# Tuning a helical minibinder against cytochrome oxidase subunit I

The starting design was a helical minibinder of 92 residues that lay along a helical face of its target, a sequence from sordariomyceta cytochrome oxidase subunit I that may represent a single domain.

Target sequence: MVELTEITLKINELLPQLSDFISQFHNIVLTNNINVITDVGGNMSLDVPGTMSDTDAEKFSRRISIIDRLITTRGQEINDLLQKGLEIEGKLKKENLNYTSQILDKVNEFNRLNASYKH

Starting binder: SREELKRFQERFKELKEAAKKAKDLRGLFDVMSQLSEVIRAAVSLLLSFTDEDPDDIFDETSDLILELDDAIQEVHKRSMEVIDEMMEEDNN

Structure prediction before any mutation:
């Protein structure tokens, strides 16, 4: 019970941070007309404007790689906390059929953020 | 600057050690919150570098990212371990 409260509060803290990193990603790619292509193996490549210098292209590639790493890592942290929260709620629902989920809205928000990032 | 990057690296190491010493979930989540604040500041610094900055500053970002990953992994691992322990106590 105490752990579910702490987990929920932490997820509420982390979700805005994930959203912020995704927003930073979109700002960089949209402002600079960059297309990011991700293959099945997760390898990213950039399609940059023909007027962009090689130096700028490399700069943006490094920035995008850093942001992608942070989005992925924060997402994994949130996903693991969500799975623990769902496991705990599963026990509570077995004890009380009228139990109302605290985690479901967080799952929905997380899925929405992931969809906004995936290409 | 390079001095700021080194201070962030040192801060990540301190938080990693704090995670190893934390004994309960609230303590670990407090370390995680401190880490999140430092991450936000470090990312803002990394994204602020321009063509006018020395090229080798970008090479230093790889070192910072490795330290960041280490800190995140330790705090997260410890947090999951403590959650699992608390859940096992609830079963018994």
């Amino acid at each position: 019970m105490v752990e579910l409260t702490e987990i929920t509060l932490k997820i509420n803290e982390l979700l805005p941070q994930l959203s912020d990193f995704i927003s930073q990603f979109h700002n960089i790619v949209l402002t600079n007309n960059i297309n990011v292509i991700t293959d099945v193996g997760g390898n990213m490549s950039l399609d940059v404007p023909g007027t962009m210098s090689d130096t700028d292209a490399e700069k943006f590639s490094r920035r995008i790689s850093i942001i992608d790493r942070l989005i992925t890592t924060r997402g994994q942290e949130i996903n693991d906390l969500l799975q623990k929260g769902l496991e705990i709620e599963g026990k509570l629902k077995k004890e009380n059929l009228n139990y109302t989920s605290q985690i479901l809205d967080k799952v929905n928000e997380f899925n929405r953020l992931n969809a906004s990032y995936k290409h | 600057s390079r001095e700021e990057l080194k201070r962030f690296q040192e801060r990540f190491k301190e938080l990693k050690e704090a995670a190893k010493k934390a004994k309960d979930l609230r303590g670990l989540f407090d370390v995680m919150s401190q880490l999140s604040e430092v991450i936000r500041a470090a990312v803002s610094l990394l994204l602020s570098f321009t063509d006018e900055d020395p090229d080798d500053i970008f090479d230093e970002t790889s070192d910072l990212i490795l330290e960041l990953d280490d800190a995140i992994q330790e705090v997260h691992k410890r947090s999951m371990e403590v959650i699992d322990e608390m859940m096992e106590e609830d079963n018994n």

The binder's second and third helices formed most of the interface. On the second, F29 rested against the target's E6, K10 and L81, while R26 made a salt bridge with target E6. On the third, binder D69 and D84 paired with target R69 and K84, and binder H76 hydrogen-bonded to target D80.

All structures and outcomes here are computational, with a model rather than an assay deciding each verdict. Every variant was built on, and compared with, the best design so far, called the incumbent. Mutations always refer to the binder.

## L46F+D69N

When introduced into this binder, L46F+D69N was predicted to impair binding. On the second helix, L46 had packed against target I66, whereas the larger phenylalanine met target I22 and H26 in a different pose. Asparagine at 69, lacking a charge, exchanged the salt bridge with target R69 for a hydrogen bond to target S19. Either mutation could have displaced the binder, and the starting design remained the incumbent.

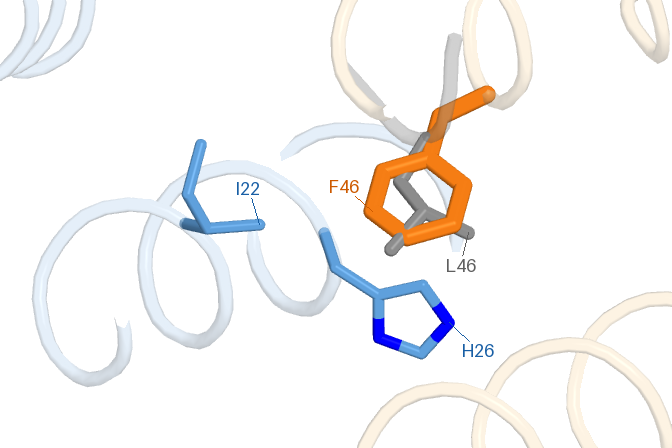
L46F beside target I22 and H26, with the old binder laid onto the new pose, the old side chain gray, the new one orange and target residues blue. These views use one predicted model apiece and draw its polar contacts as dashes; some don't hold up in repeat predictions, and the text doesn't count them.

## M86L+M87E+D90R

M86L+M87E+D90R, near the end of the third helix, disfavored binding in the model. Binder L86 packed against target E3 as methionine had, and R90 turned a like-charge encounter with E3 into a salt bridge. However, the new glutamate at 87 brought its own negative charge near E3, while pairing with target K91 and keeping contact with target I88. Binder L25 and L47 also lost contacts. The new salt bridges apparently did not cover these costs, and the variant was dropped.

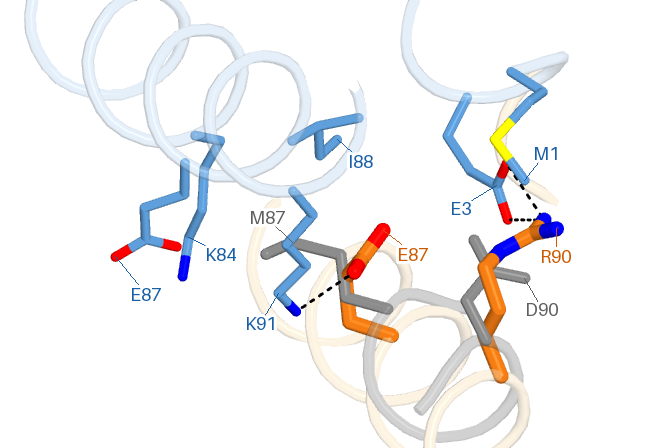
M87E and D90R with target M1, E3, K84, E87, I88 and K91.

## F29V+R40I+V43L

The F29V+R40I+V43L variant was expected to bind far less strongly and was set aside. Valine removed the ring that had lain against target E6, K10 and L81. Farther along the second helix, R40 had only grazed target D20, and V43 had packed against target L70. The model could not place the variant reliably, so losing the ring was only one plausible cause.

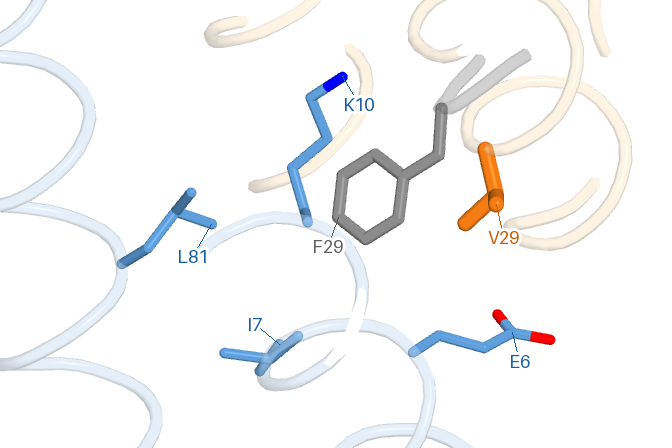
F29V with target E6, I7, K10 and L81.

## F29S+M87Q

With F29S+M87Q, the binder's predicted engagement was severely impaired. The small, polar serine hardly reached target E6 and K10. Glutamine at 87 hydrogen-bonded to target K84 in place of methionine's packing against target E87 and I88. The pose shifted, and binder R26 lost its salt bridge. Both mutations had removed nonpolar surface, which may have loosened the fit. Neither was kept.

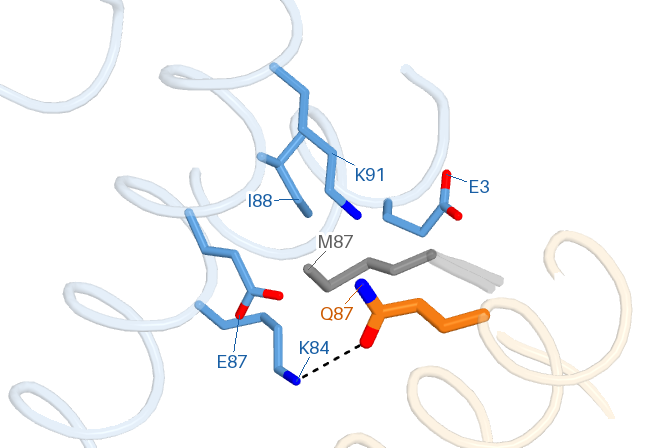
M87Q with target E3, K84, E87, I88 and K91.

## D69Y+H76K

Carrying D69Y+H76K, the binder was modelled to bind much less readily, and the incumbent stayed. Tyrosine could not reproduce the salt bridge with target R69. Lysine might seem suited to target E77 and D80, but it replaced a ring that had packed against both and hydrogen-bonded to D80. No trustworthy pose emerged to show which change mattered.

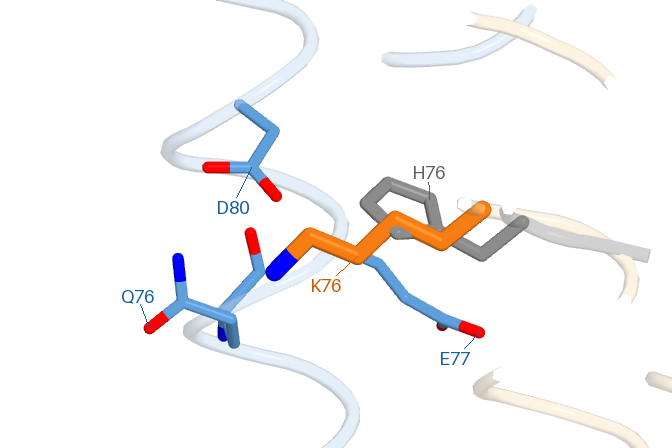
H76K with target Q76, E77 and D80, the variant laid onto the earlier design's pose.

## R26E+D69R+N91R

Introducing R26E+D69R+N91R gave far looser predicted binding. Two charge reversals dismantled salt bridges: binder 26 now shared the charge of target E6, and binder 69 that of target R69. Near the binder's C-terminus, arginine replaced a hydrogen-bond partner of target K91. Repulsion was a reasonable inference at all three sites, though the complex was too uncertain to confirm it. The variant was discarded.

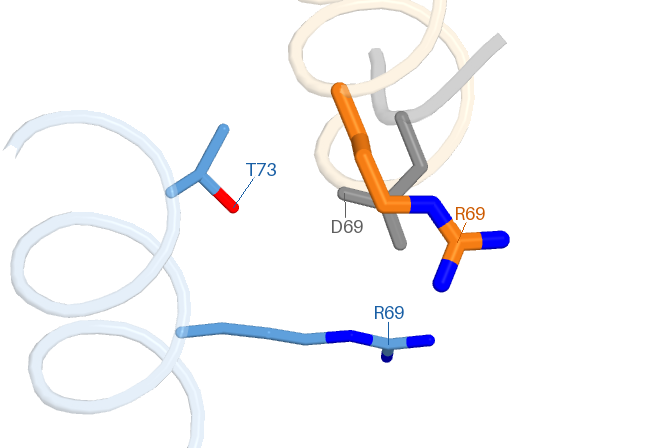
D69R with target R69 and T73.

## F29Y+D90I

In this binder, F29Y+D90I greatly impaired computed binding and was not adopted. Isoleucine removed an acid that had sat near target E3, seemingly a harmless change. Tyrosine added only a hydroxyl to the ring at 29, but that group needs both room and a polar partner. The site may have lacked these, although no dependable pose was available to check.

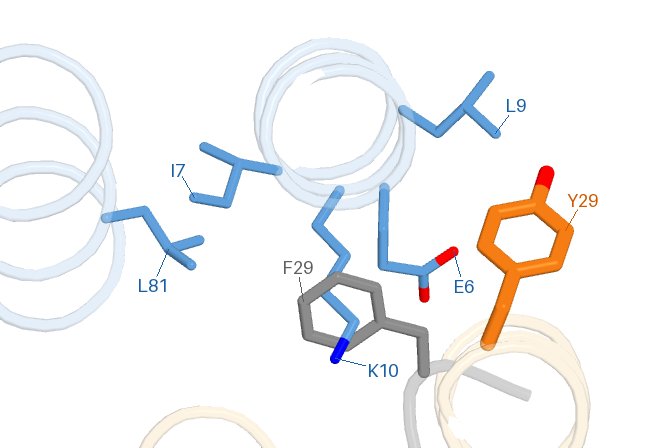
F29Y with target E6, I7, L9, K10 and L81.

## D24G+I65V

D24G+I65V favored binding in the prediction and became the incumbent. Loop position 24 made no lasting target contact with either side chain. On the third helix, the shorter valine kept contact with target R69 but gave up target I66. Elsewhere, binder D51 left the like-charged target D56 and paired with target R63, and binder P54 packed against target R62, while binder L46 and L47 lost contacts. A slight reseating may have helped, but neither mutation could be credited alone.

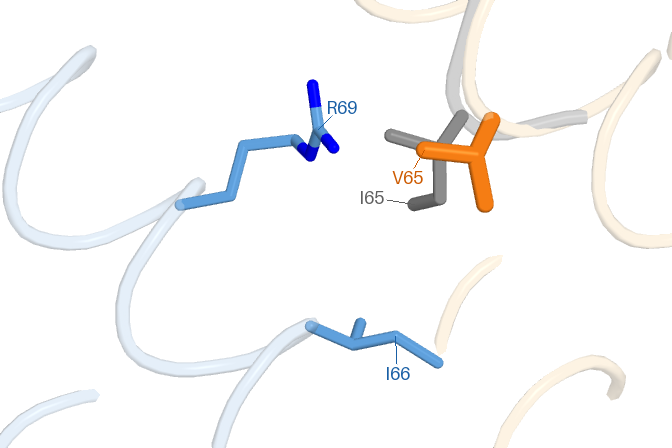
I65V with target I66 and R69.

## I39L+L68I+D90L

The I39L+L68I+D90L variant was predicted to bind about as strongly, so the incumbent stood. Binder 39 went from brushing target F21 and L70 to brushing F21 and R74, and binder 68 lost a marginal contact with L70. Leucine at 90 removed the charge near target E3 without finding a partner. Binder F29 regained target L81, while binder L25 lost its packing. The mutated positions had contributed little, which probably explained the tolerance.

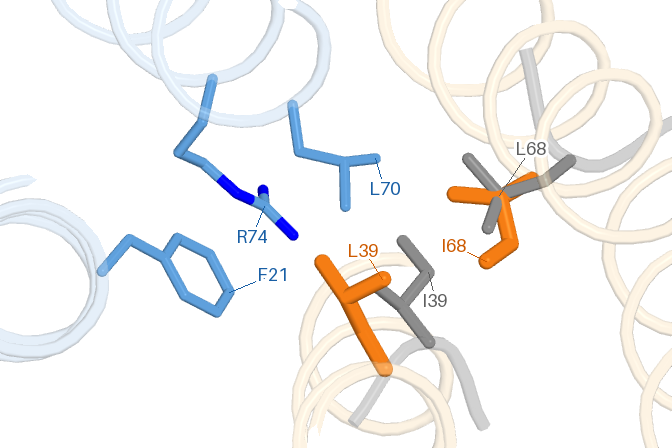
I39L and L68I with target F21, L70 and R74.

## F29V+D51Q+V65W

Once the binder took on F29V+D51Q+V65W, its modelled engagement was impaired. The bulky tryptophan reached target F21, Q24, I66 and L70, and valine at 29 touched target E6, L9 and K10. But the pose shifted, glutamine at loop position 51 lost the salt bridge with target R63, and binder S33 lost its hydrogen bonds to target K10 and E13. The broader packing apparently could not compensate, and the mutations were left behind.

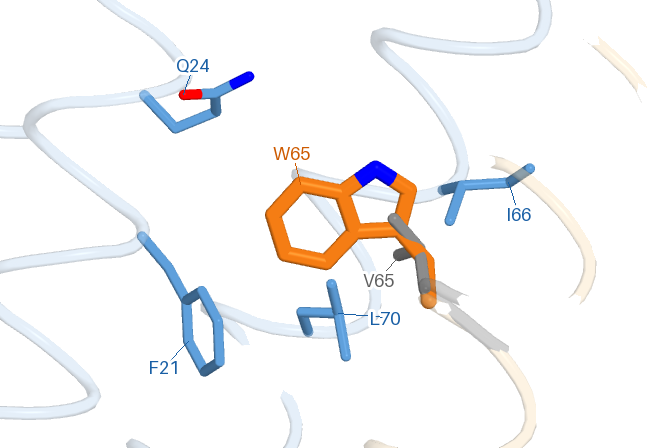
V65W with target F21, Q24, I66 and L70, the old binder laid onto the new pose.

## F29L+F58H

With F29L+F58H, the binder was expected to bind far less readily. Leucine kept position 29 hydrophobic but lacked the flat ring that had lain against target E6 and K10. F58, on the third helix, had only skimmed target R62, though a polar histidine there could also have disturbed the binder's own packing. The model found no convincing arrangement, and the incumbent was retained.

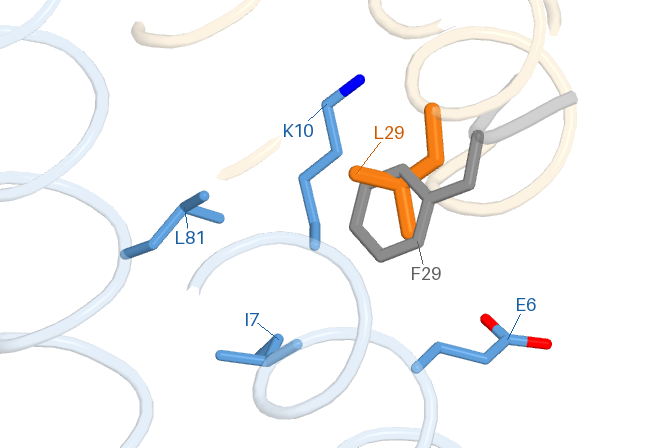
F29L with target E6, I7, K10 and L81.

## F29L+S36V

F29L+S36V led to much looser computed binding, again without a reliable pose. Valine at 36 lacked the hydroxyl with which serine had hydrogen-bonded to target Q17 and R74. Still, two different pairings with F29L had now fared alike, which cast suspicion on the shared loss of the ring. This pair was also dropped.

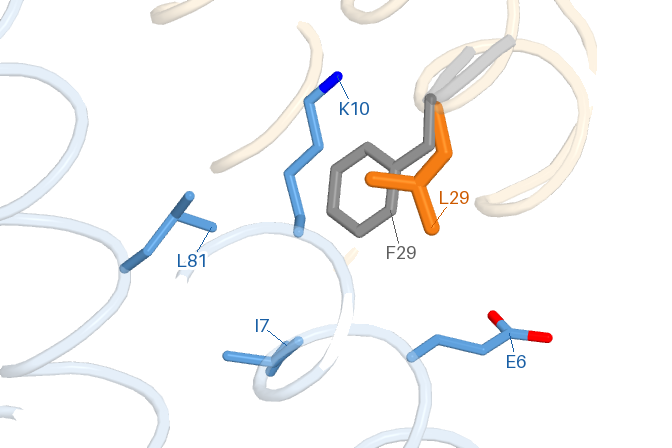
F29L shown against target E6, I7, K10 and L81.

## M32H+F49I+M86L

When introduced together, M32H+F49I+M86L greatly improved predicted binding, and all three joined the incumbent. On the second helix, histidine retained methionine's packing against target K10 and added hydrogen bonds to K10 and target E77. Its ring can both donate and accept, which suits a site between a base and an acid.

Loop position 49, previously without a stable contact, now hydrogen-bonded through its backbone to target R63, as did binder L46. Binder L86 still packed against target E3. Binder I39 and R40 gained packing, while S36 lost its hydrogen bonds. The histidine offered an attractive explanation, but no variant isolated it.

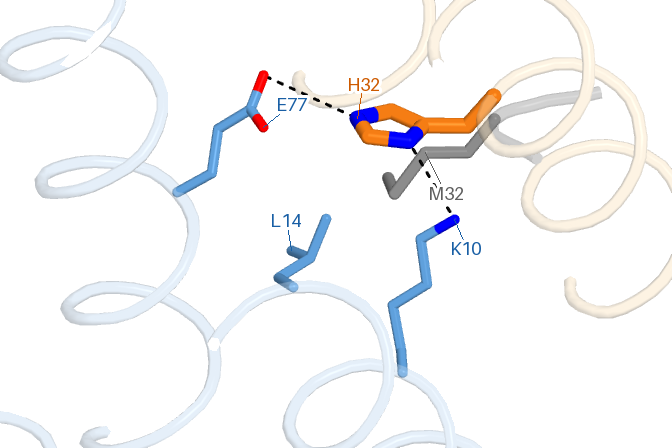
M32H with target K10, L14 and E77.

## F29Y+D69E

F29Y+D69E, within the binding region, strongly disfavored modelled binding and was rejected. Tyrosine lay against target L9 instead of E6 and K10. In the incumbent, binder D69 had paired with target R69 and R74, hydrogen-bonded to T73 and packed against L70. The longer glutamate kept only the R69 salt bridge. Binder H32 also lost its bonds to target K10 and E77, and binder R26 its salt bridge. Even these conservative mutations seemed to upset a precise geometry.

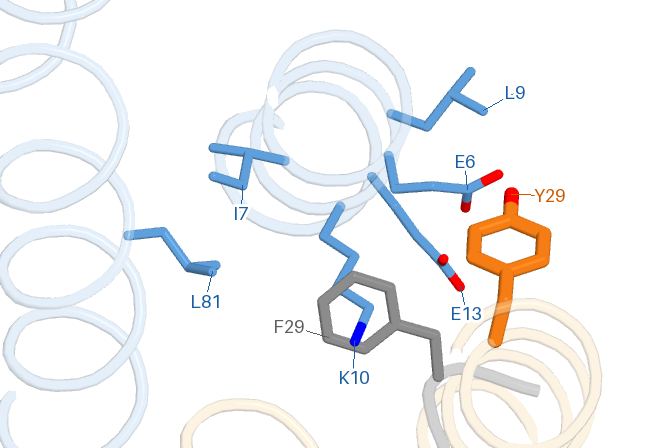
F29Y with target E6, I7, L9, K10, E13 and L81.

## L25F+F29V

The L25F+F29V variant was predicted to bind much less strongly. The new ring at 25 reached target K10 as well as E6, while valine at 29 made only glancing contact with them. Binder H32 lost its bond to target E77, and binder S33 its bonds to target K10 and E13. A ring one helical turn earlier apparently could not stand in for F29, and the incumbent held.

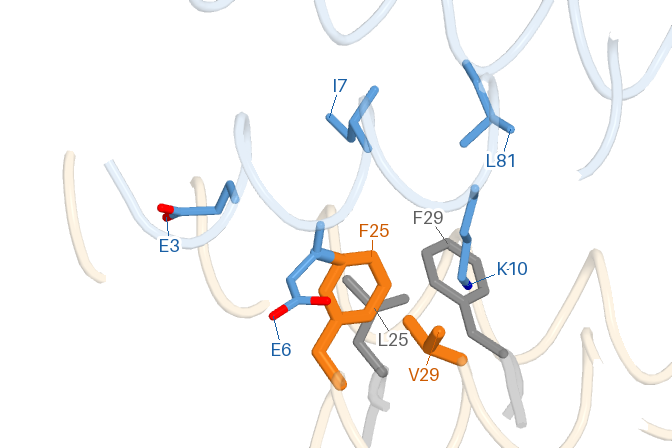
F29V and L25F with target E3, E6, I7, K10 and L81.

## D70Y+Q73N+H76F

With D70Y+Q73N+H76F on the third helix, predicted engagement was roughly preserved. Tyrosine at 70 gave up a salt bridge with target R69, and the shorter asparagine at 73 drew back from target T73. Phenylalanine at 76 lost the hydrogen bond to target D80 but packed against E77, D80 and L81. Binder D69 also lost its pairing with target R74. The added packing may have offset these losses, but the incumbent was not displaced.

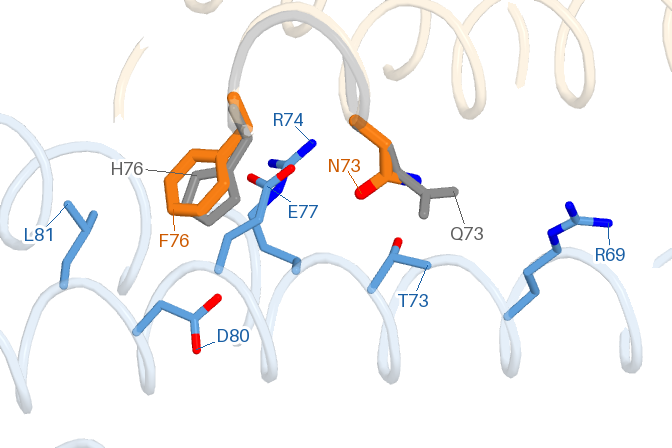
H76F and Q73N with target R69, T73, R74, E77, D80 and L81.

## The final design and what the target favored

The best design combined D24G+I65V with M32H+F49I+M86L. It was predicted to bind far better than the start, with a confidently modelled interface.

Final binder: SREELKRFQERFKELKEAAKKAKGLRGLFDVHSQLSEVIRAAVSLLLSITDEDPDDIFDETSDLVLELDDAIQEVHKRSMEVIDELMEEDNN

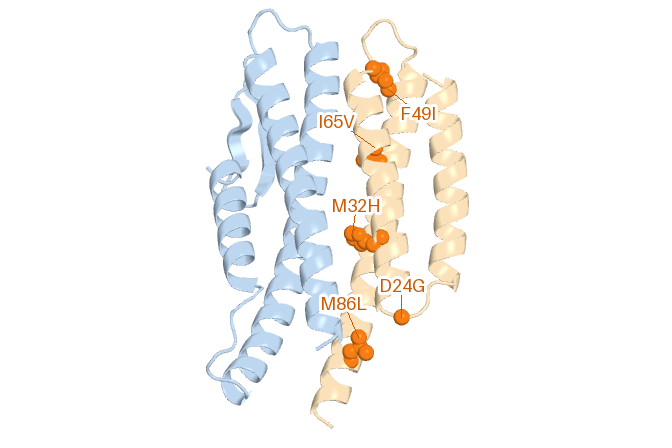
The whole final complex, with the target pale blue, the binder pale orange and the side chains that differ from the start as orange spheres.

The predictions favored phenylalanine at binder 29, against target E6 and K10, and aspartate at binder 69, among target R69, T73 and R74. Every variant that changed either position fared worse, although each carried other mutations too. The best design also had a histidine at 32 linking target K10 and E77, a compact valine at 65 against target L70, and backbone hydrogen bonds from 46 and 49 to target R63.

Complementary charges supported this arrangement, with binder R26 facing target E6 and binder acids facing target K59, R62, R69 and K84. Binder 76 appeared to accept either a histidine or a phenylalanine ring, and binder 39, 68, 70, 73 and 90 showed some latitude. The predictions argued against smaller or hydroxyl-bearing residues at 29 and against altering the length or charge of 69. More tentatively, they disfavored bulky rings at 46 or 65, polar replacements for M87, and like charges at existing salt bridges.